The target was a carrier domain-containing protein from Actinomycetes.

Target sequence: MTLFDEVFRVLVAMLDEDVADRRDELSASTPLQSLGMDSMKYINLLLSLEDIIGKELDEVAEHIDLAEITTVGDLVALVERLRAL

Starting nanobody, numbered sequentially rather than by an antibody scheme: EVQLVESGGGLVQAGGSLRLSCAASGFTVSSVKMGWYRQAPGKQRVVVASINSDGSTEYANSVKGRFTISRDNAKNTVYLQMNSLKPEDTAVYYCARWDTRNTRLIFSWGQGTQVTVSS

A model of the two together, with the target as the first chain:
């Protein structure tokens, strides 16, 4: 299972049912805002990814630039970078 | 120095209510996004309620209609009113701040307060 697949499963698990039902239409280029991501969902997404990252959010928060994370692919790239710290 | 001090937790029967308080120092609660997250034993941390600097609020579906986040800017304090409590709400509750308007995430939390809901 690729890193993309792991992150994608976490992301889909927190989407509303109607969005999750269209999961086969999603790709790395999909804008996160098109998935109904509000600011609380973004924080919960990051918290849910802690196990994949292997670090707590507070340990890595200073390395997170929210302006860089607009698509699903950006999220995966973020997780990859945070794992390597 | 930033500090967040939670209080108001305890043991309550299902259907009961509790009000959690979060006294903040070292920053102004109205200038950042504030929230409450919880962690049940063996579970991931999850944000259940948040209040933005403009006063708008957001809730997880599992607590909508039962929990209310609010703040008192004069006391620099954030509250979580928890009604109709269920055993599933049993967790350590943490007050947190985060600022998402800058290019870097700022995230801090307190020591937590235990809420236990008995059946």
């Amino acid at each position: 299972m690729t890193l993309f697949d792991e992150v994608f499963r976490v992301l889909v698990a927190m989407l509303d049912e109607d969005v999750a039902d269209r999961r086969d239409e999603l790709s790395a280029s999909t804008p996160l805002q098109s998935l109904g991501m509000d600011s609380m969902k973004y924080i919960n997404l990051l918290l849910s990814l802690e196990d994949i990252i292997g670090k707590e959010l507070d340990e890595v928060a200073e390395h997170i630039d929210l302006a860089e994370i607009t698509t699903v692919g950006d999220l995966v790239a973020l997780v990859e970078r945070l794992r390597a710290l | 120095e930033v500090q967040l001090v939670e209080s108001g937790g305890g043991l309550v029967q299902a259907g009961g209510s509790l009000r959690l308080s979060c006294a903040a120092s070292g920053f102004t609660v109205s200038s950042v996004k504030m929230g409450w997250y919880r962690q049940a034993p063996g579970k991931q941390r999850v944000v259940v309620a948040s209040i933005n600097s403009d006063g708008s609020t957001e809730y997880a579906n599992s607590v909508k209609g039962r929990f209310t986040i609010s703040r008192d800017n004069a006391k620099n304090t954030v509250y979580l009113q928890m009604n109709s409590l269920k055993p599933e709400d049993t967790a350590v509750y943490y007050c947190a701040r985060w600022d998402t308007r800058n290019t870097r995430l700022i995230f801090s939390w307190g020591q937590g307060t235990q809420v236990t809901v008995s059946s």

All structures and outcomes here are computed predictions, and real binding may differ.

The first variant combined S50K, E58A and Y59F in CDR2 of the nanobody with W98M in CDR3, and ranked lower than the starting sequence. Originally, Glu58 hydrogen-bonded to target Ser39 and rested on target Met40, which Ser50 and Tyr59 grazed, while Trp98 lay against target Ile43. The variant could not be placed reliably on the target, and no single substitution could be blamed.

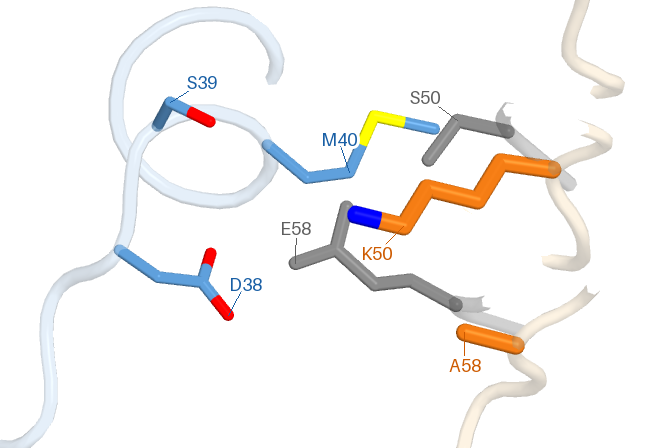
E58A and S50K near target Asp38, Ser39 and Met40, with old side chains in gray, new ones in orange and target residues in blue. Here and below, any dashes link polar atoms that lie close in one sampled model; the discussion ignores those that don't recur across predictions.

N52E, in CDR2, left the ranking essentially unchanged. Asn52 had no stable contact, and the longer glutamate only just reached target Ser39. The starting design remained the parent sequence.

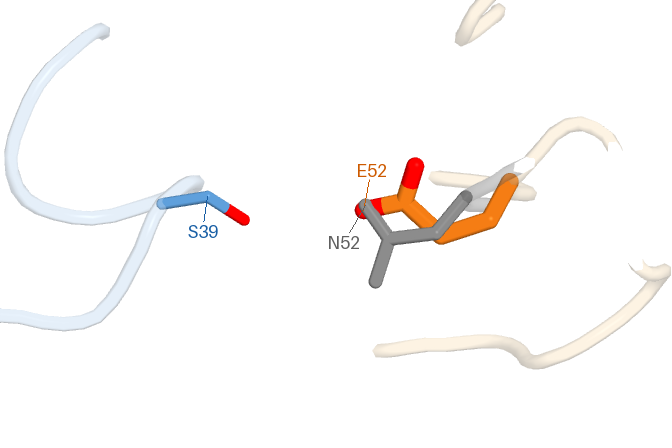
N52E beside target Ser39.

The CDR2 substitution T57I also ranked about level with the parent sequence and was not kept. Neither side chain engaged the target steadily. A hydrogen bond from framework Gln44 to the backbone of target Ser48 disappeared at no evident cost.

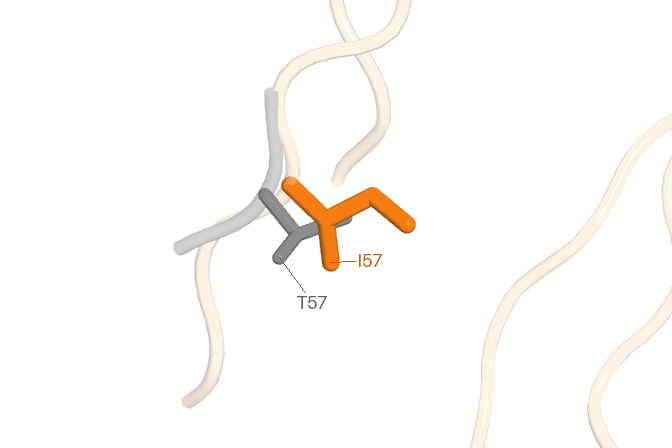
T57I, with no target residue close enough to show.

Combining K33L in CDR1 with N52E, T57I and E58R gave a variant that ranked higher and became the parent sequence. Lys33 had hydrogen-bonded to target Ser39; now Glu52 supplied that bond, and Leu33 made a nonpolar contact with target Ile43. Arg58 stayed against target Met40 and replaced a like-charge pairing with a salt bridge to target Asp38, while Ile57 still had no partner. In CDR3, Trp98 gained target Leu46 and Leu66, and Arg104 gained target Glu62, although the hydrogen bonds from Gln44 and Thr103 to the target backbone were lost. Better hydrophobic packing may have helped, but the contributions could not be separated.

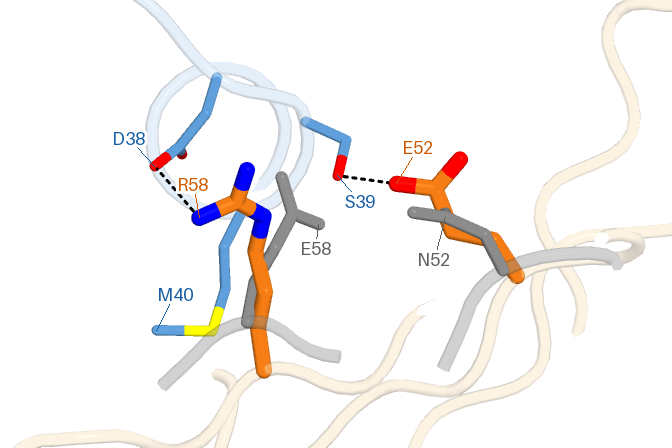
E58R and N52E with target Asp38, Ser39 and Met40.

A variant carrying L33H, R58S, Y59K and W98L ranked far lower than the new parent sequence. It replaced Leu33 and Trp98, which both lay on target Ile43, along with the arginine paired with target Asp38 and the peripheral Tyr59. No reliable complex emerged, possibly because a polar histidine and a smaller leucine covered the hydrophobic surface poorly.

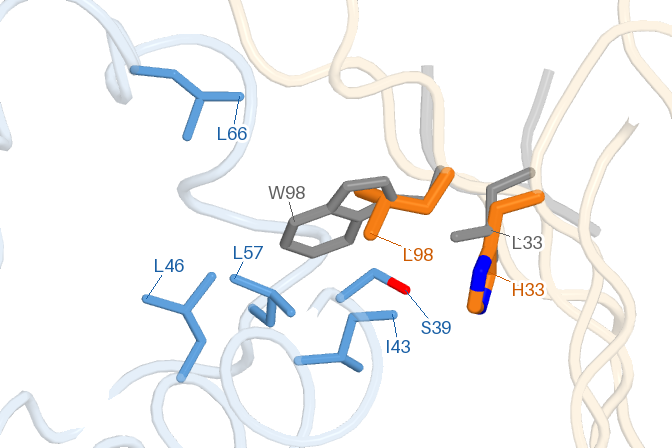
W98L and L33H with target Ser39, Ile43, Leu46, Leu57 and Leu66.

With Y59P alone, the design ranked far lower. Proline brushed target Met40 much as tyrosine had, but neighboring Arg58 came away from that methionine, and framework Val47 lost its backbone hydrogen bond to target Asn44. Proline restricts the backbone and lacks an amide hydrogen, so it may have distorted the local strand.

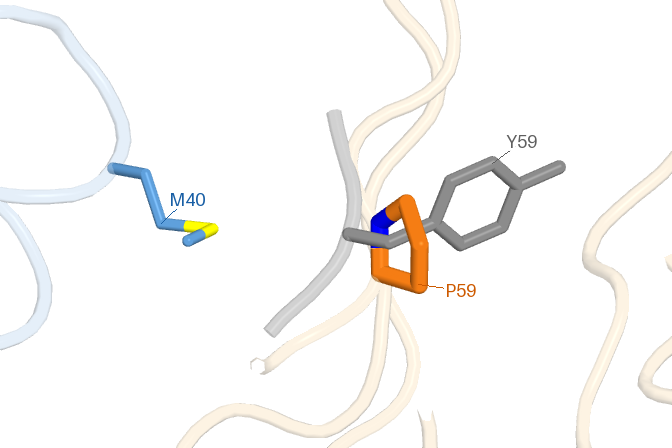
Y59P near target Met40.

The S53R variant, altered in CDR2, ranked lower. Neither serine nor arginine held a stable contact with the target, so the contacts offered no explanation.

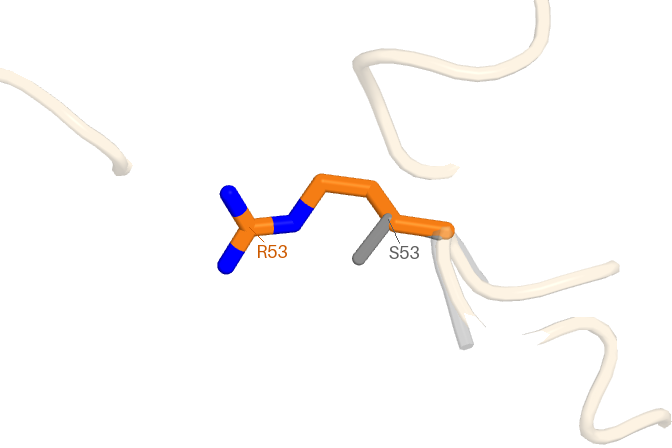
S53R, with no target residue within drawing range.

In CDR3, F107W lowered the ranking. Phe107 had rested on target Leu57 and Asp58, and tryptophan additionally reached target Ile43 and Ala61. Thr103 picked up contacts with target Leu66 and Ala67, while Arg104 left target Glu62. The larger ring may have shifted the loop unfavorably despite touching more of the target.

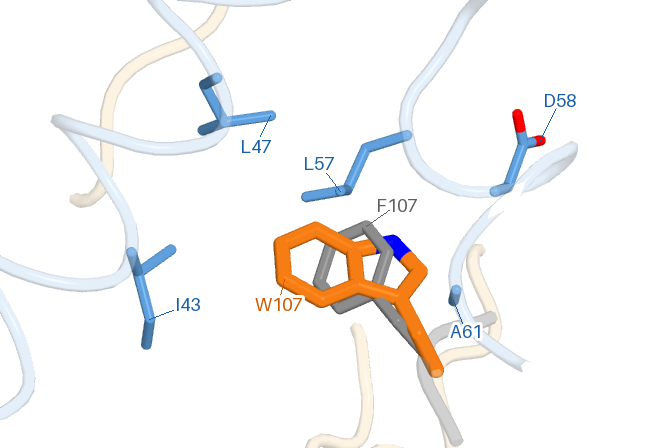
F107W among target Ile43, Leu47, Leu57, Asp58 and Ala61.

S50V ranked higher and was carried into the parent sequence. Ser50 had grazed target Met40, and valine made no steady contact in this variant, so direct contacts did not account for the gain. A small nonpolar side chain may have suited the surroundings of the methionine or steadied the nanobody's own strand.

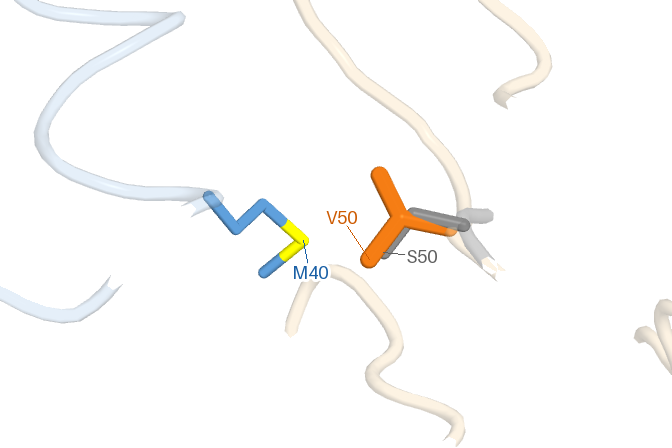
S50V near target Met40.

Together, W98L and T103R ranked lower than this parent sequence. Leu98 kept target Ile43 but lost the tryptophan's reach to target Leu46 and Leu66, although Leu105 now met the latter. Where Thr103 had only skimmed the target loop at Ile64 and Asp65, arginine formed salt bridges with target Asp65 and Glu68. One reading is that the new charge pairs could not repay the lost hydrophobic packing.

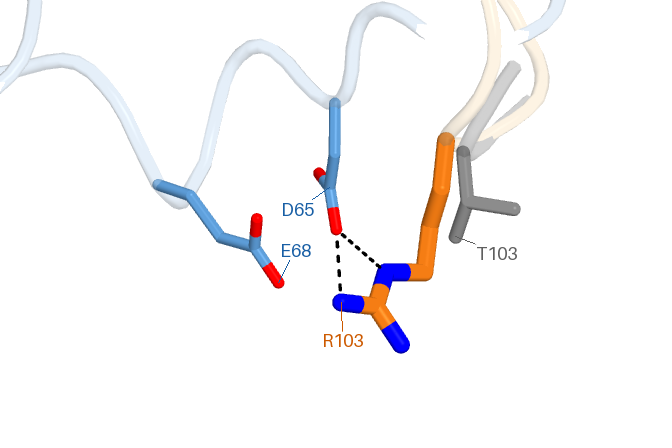
T103R with target Asp65 and Glu68.

The single substitution T103N produced a lower-ranking variant. Like threonine, asparagine touched target Ile64 and Asp65 only lightly, and it also grazed target Ala67. Framework Trp109 lost contact with target Asp58, so the cost may have been indirect.

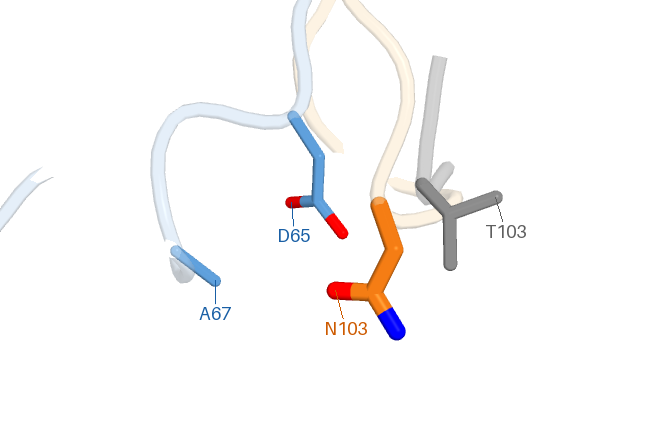
T103N beside target Asp65 and Ala67.

When R58L, W98A, D99E and T103S were introduced together, the variant ranked lower. Leu58 stayed against target Asp38 and Met40 without the salt bridge, and position 99 still had no steady contact. Ser103 hydrogen-bonded to target Asp65 and the backbone of target Leu66, while Arg104 lost target Glu62. Ala98 scarcely reached target Ile43 and gave up target Leu46 and Leu66, a plausible but unisolated cause of the decline.

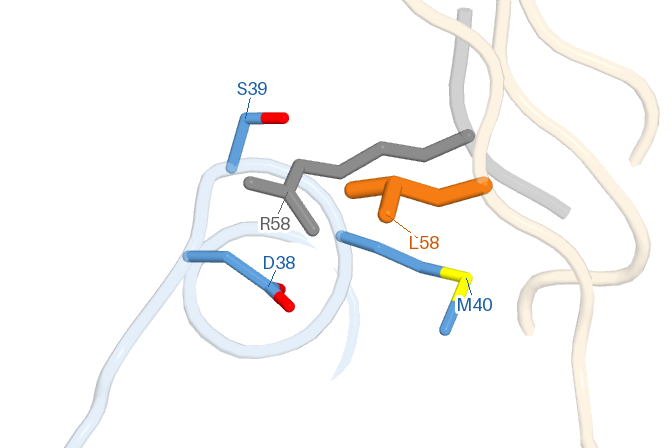
R58L with target Asp38, Ser39 and Met40.

R58Y on its own ranked far lower than the parent sequence. Tyrosine retained the contact with target Met40 but neither touched nor paired with target Asp38. The size of the drop need not have reflected the missing charge, since a bulky, rigid ring may have fitted poorly where a flexible chain had been.

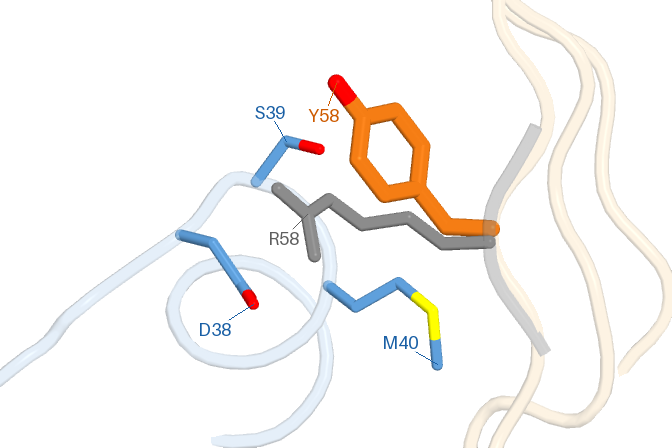
R58Y near target Asp38, Ser39 and Met40.

The combination of Y59W, W98L, T103R and L105I ranked far lower. Trp59 remained marginal at target Met40, Leu98 held only target Ile43, and Arg103 formed a salt bridge with target Asp65. Leu105 had lain against target Ala61 and Ile64, sharing a backbone hydrogen bond with the latter; isoleucine reached target Leu66 but lost both that bond and the alanine contact. Nanobody Val47, Arg104 and Trp109 also lost packing, suggesting a broadly poorer fit.

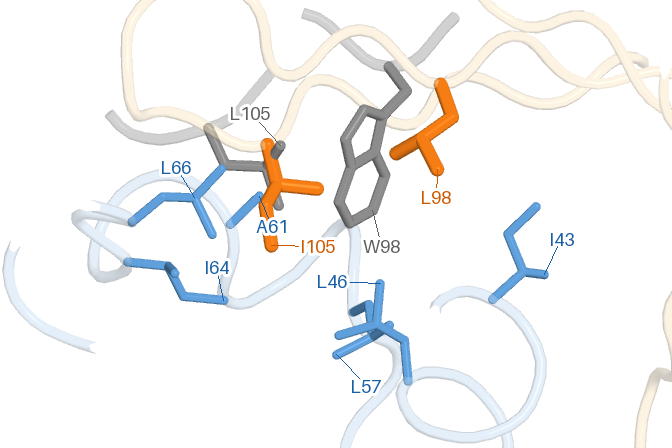
L105I and W98L with target Ile43, Leu46, Leu57, Ala61, Ile64 and Leu66.

Pairing R58E with D99G raised the ranking, and both substitutions entered the parent sequence. Glu58 kept target Met40 but exchanged the salt bridge for a like charge near target Asp38, showing that the bridge was dispensable in this setting. Gly99, like aspartate, had no steady contact. Nearby, Thr103 gained hydrogen bonds to target Asp65 and the backbone of target Leu66, and settled against target Ala67. Val47, Trp98 and Arg104 lost packing with target Asn44, Leu66 and Glu62, respectively. Glycine's flexibility may have let CDR3 reseat, though neither substitution was tested alone.

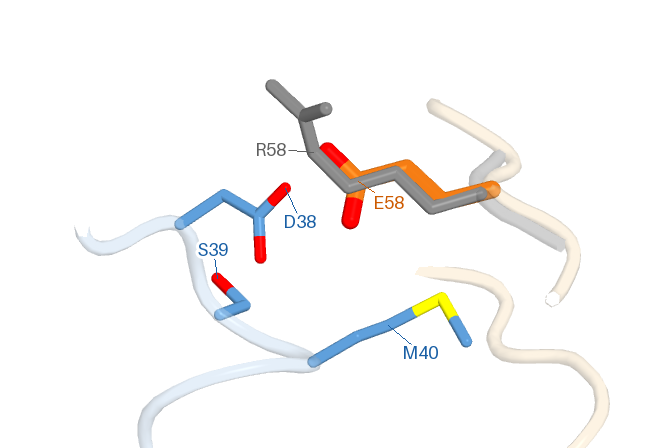
R58E with target Asp38, Ser39 and Met40.

Y59I made no appreciable difference to the ranking and was not retained. Isoleucine, like tyrosine, only brushed target Met40, and renewed packing between Val47 and target Asn44 brought no clear benefit.

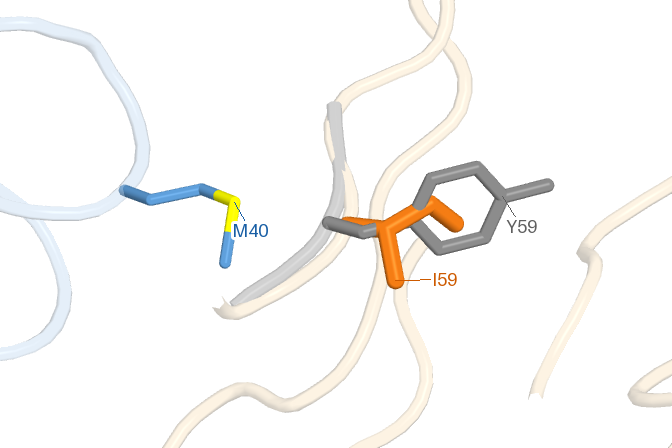
Y59I beside target Met40.

The L105F variant ranked far lower. Phenylalanine preserved the leucine's contacts with target Leu57, Ala61, Ile64 and Leu66, including the backbone hydrogen bond, and added target Leu46. Elsewhere, Val47 regained packing with target Asn44, but Val50 lost the contact with target Met40 that it made in the parent sequence. The ring may have overfilled a pocket suited to leucine, although the contacts alone did not explain so large a fall.

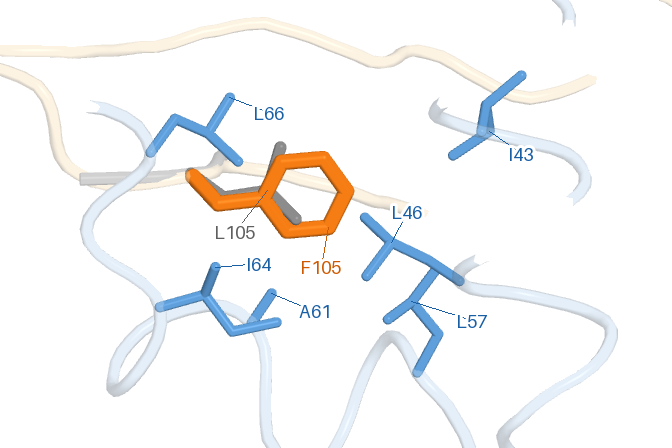
L105F among target Ile43, Leu46, Leu57, Ala61, Ile64 and Leu66.

The best design carried K33L, S50V, N52E, T57I and D99G, with position 58 back at its original glutamate. It ranked far higher than the starting nanobody, and its interface was predicted with confidence.

Final sequence: EVQLVESGGGLVQAGGSLRLSCAASGFTVSSVLMGWYRQAPGKQRVVVAVIESDGSIEYANSVKGRFTISRDNAKNTVYLQMNSLKPEDTAVYYCARWGTRNTRLIFSWGQGTQVTVSS

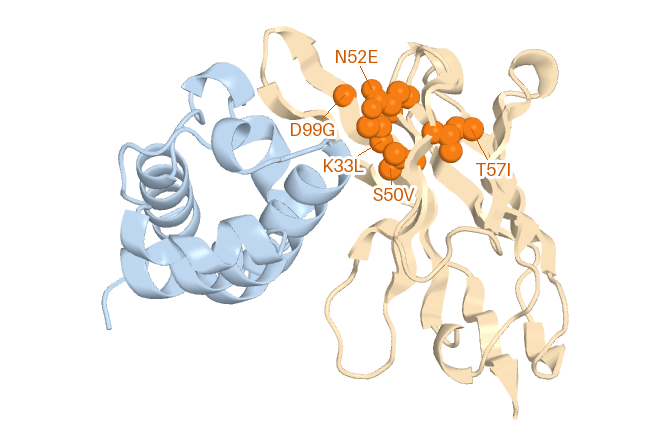
The final complex, with the target in pale blue, the nanobody in pale orange and side chains that differ from the start as orange spheres.

Overall, the predictions favored a binder that covered the target's helices with nonpolar side chains of well-matched size. Leu33 and Trp98 met target Ile43, Val47 and Val50 met target Met40, and framework Tyr37 and Trp109 met target Leu47. Leu105 sat among target Leu57, Ala61, Ile64 and Leu66, with Phe107 alongside. Polar contacts completed the site: Glu52 bonded to target Ser39, framework Arg45 paired with target Glu56, and CDR3 residues 103 to 105 hydrogen-bonded along the target from Glu62 to Leu66. Position 58 accommodated a long, flexible side chain of either charge, with glutamate favored in combination with Gly99.

The predictions disfavored larger rings at binder positions 105 and 107, tyrosine at 58, proline at 59, arginine at 53 and asparagine at 103. Every variant that replaced Trp98 also ranked lower, though always alongside other substitutions. Extra contacts or salt bridges were not in themselves a sign of better predicted binding.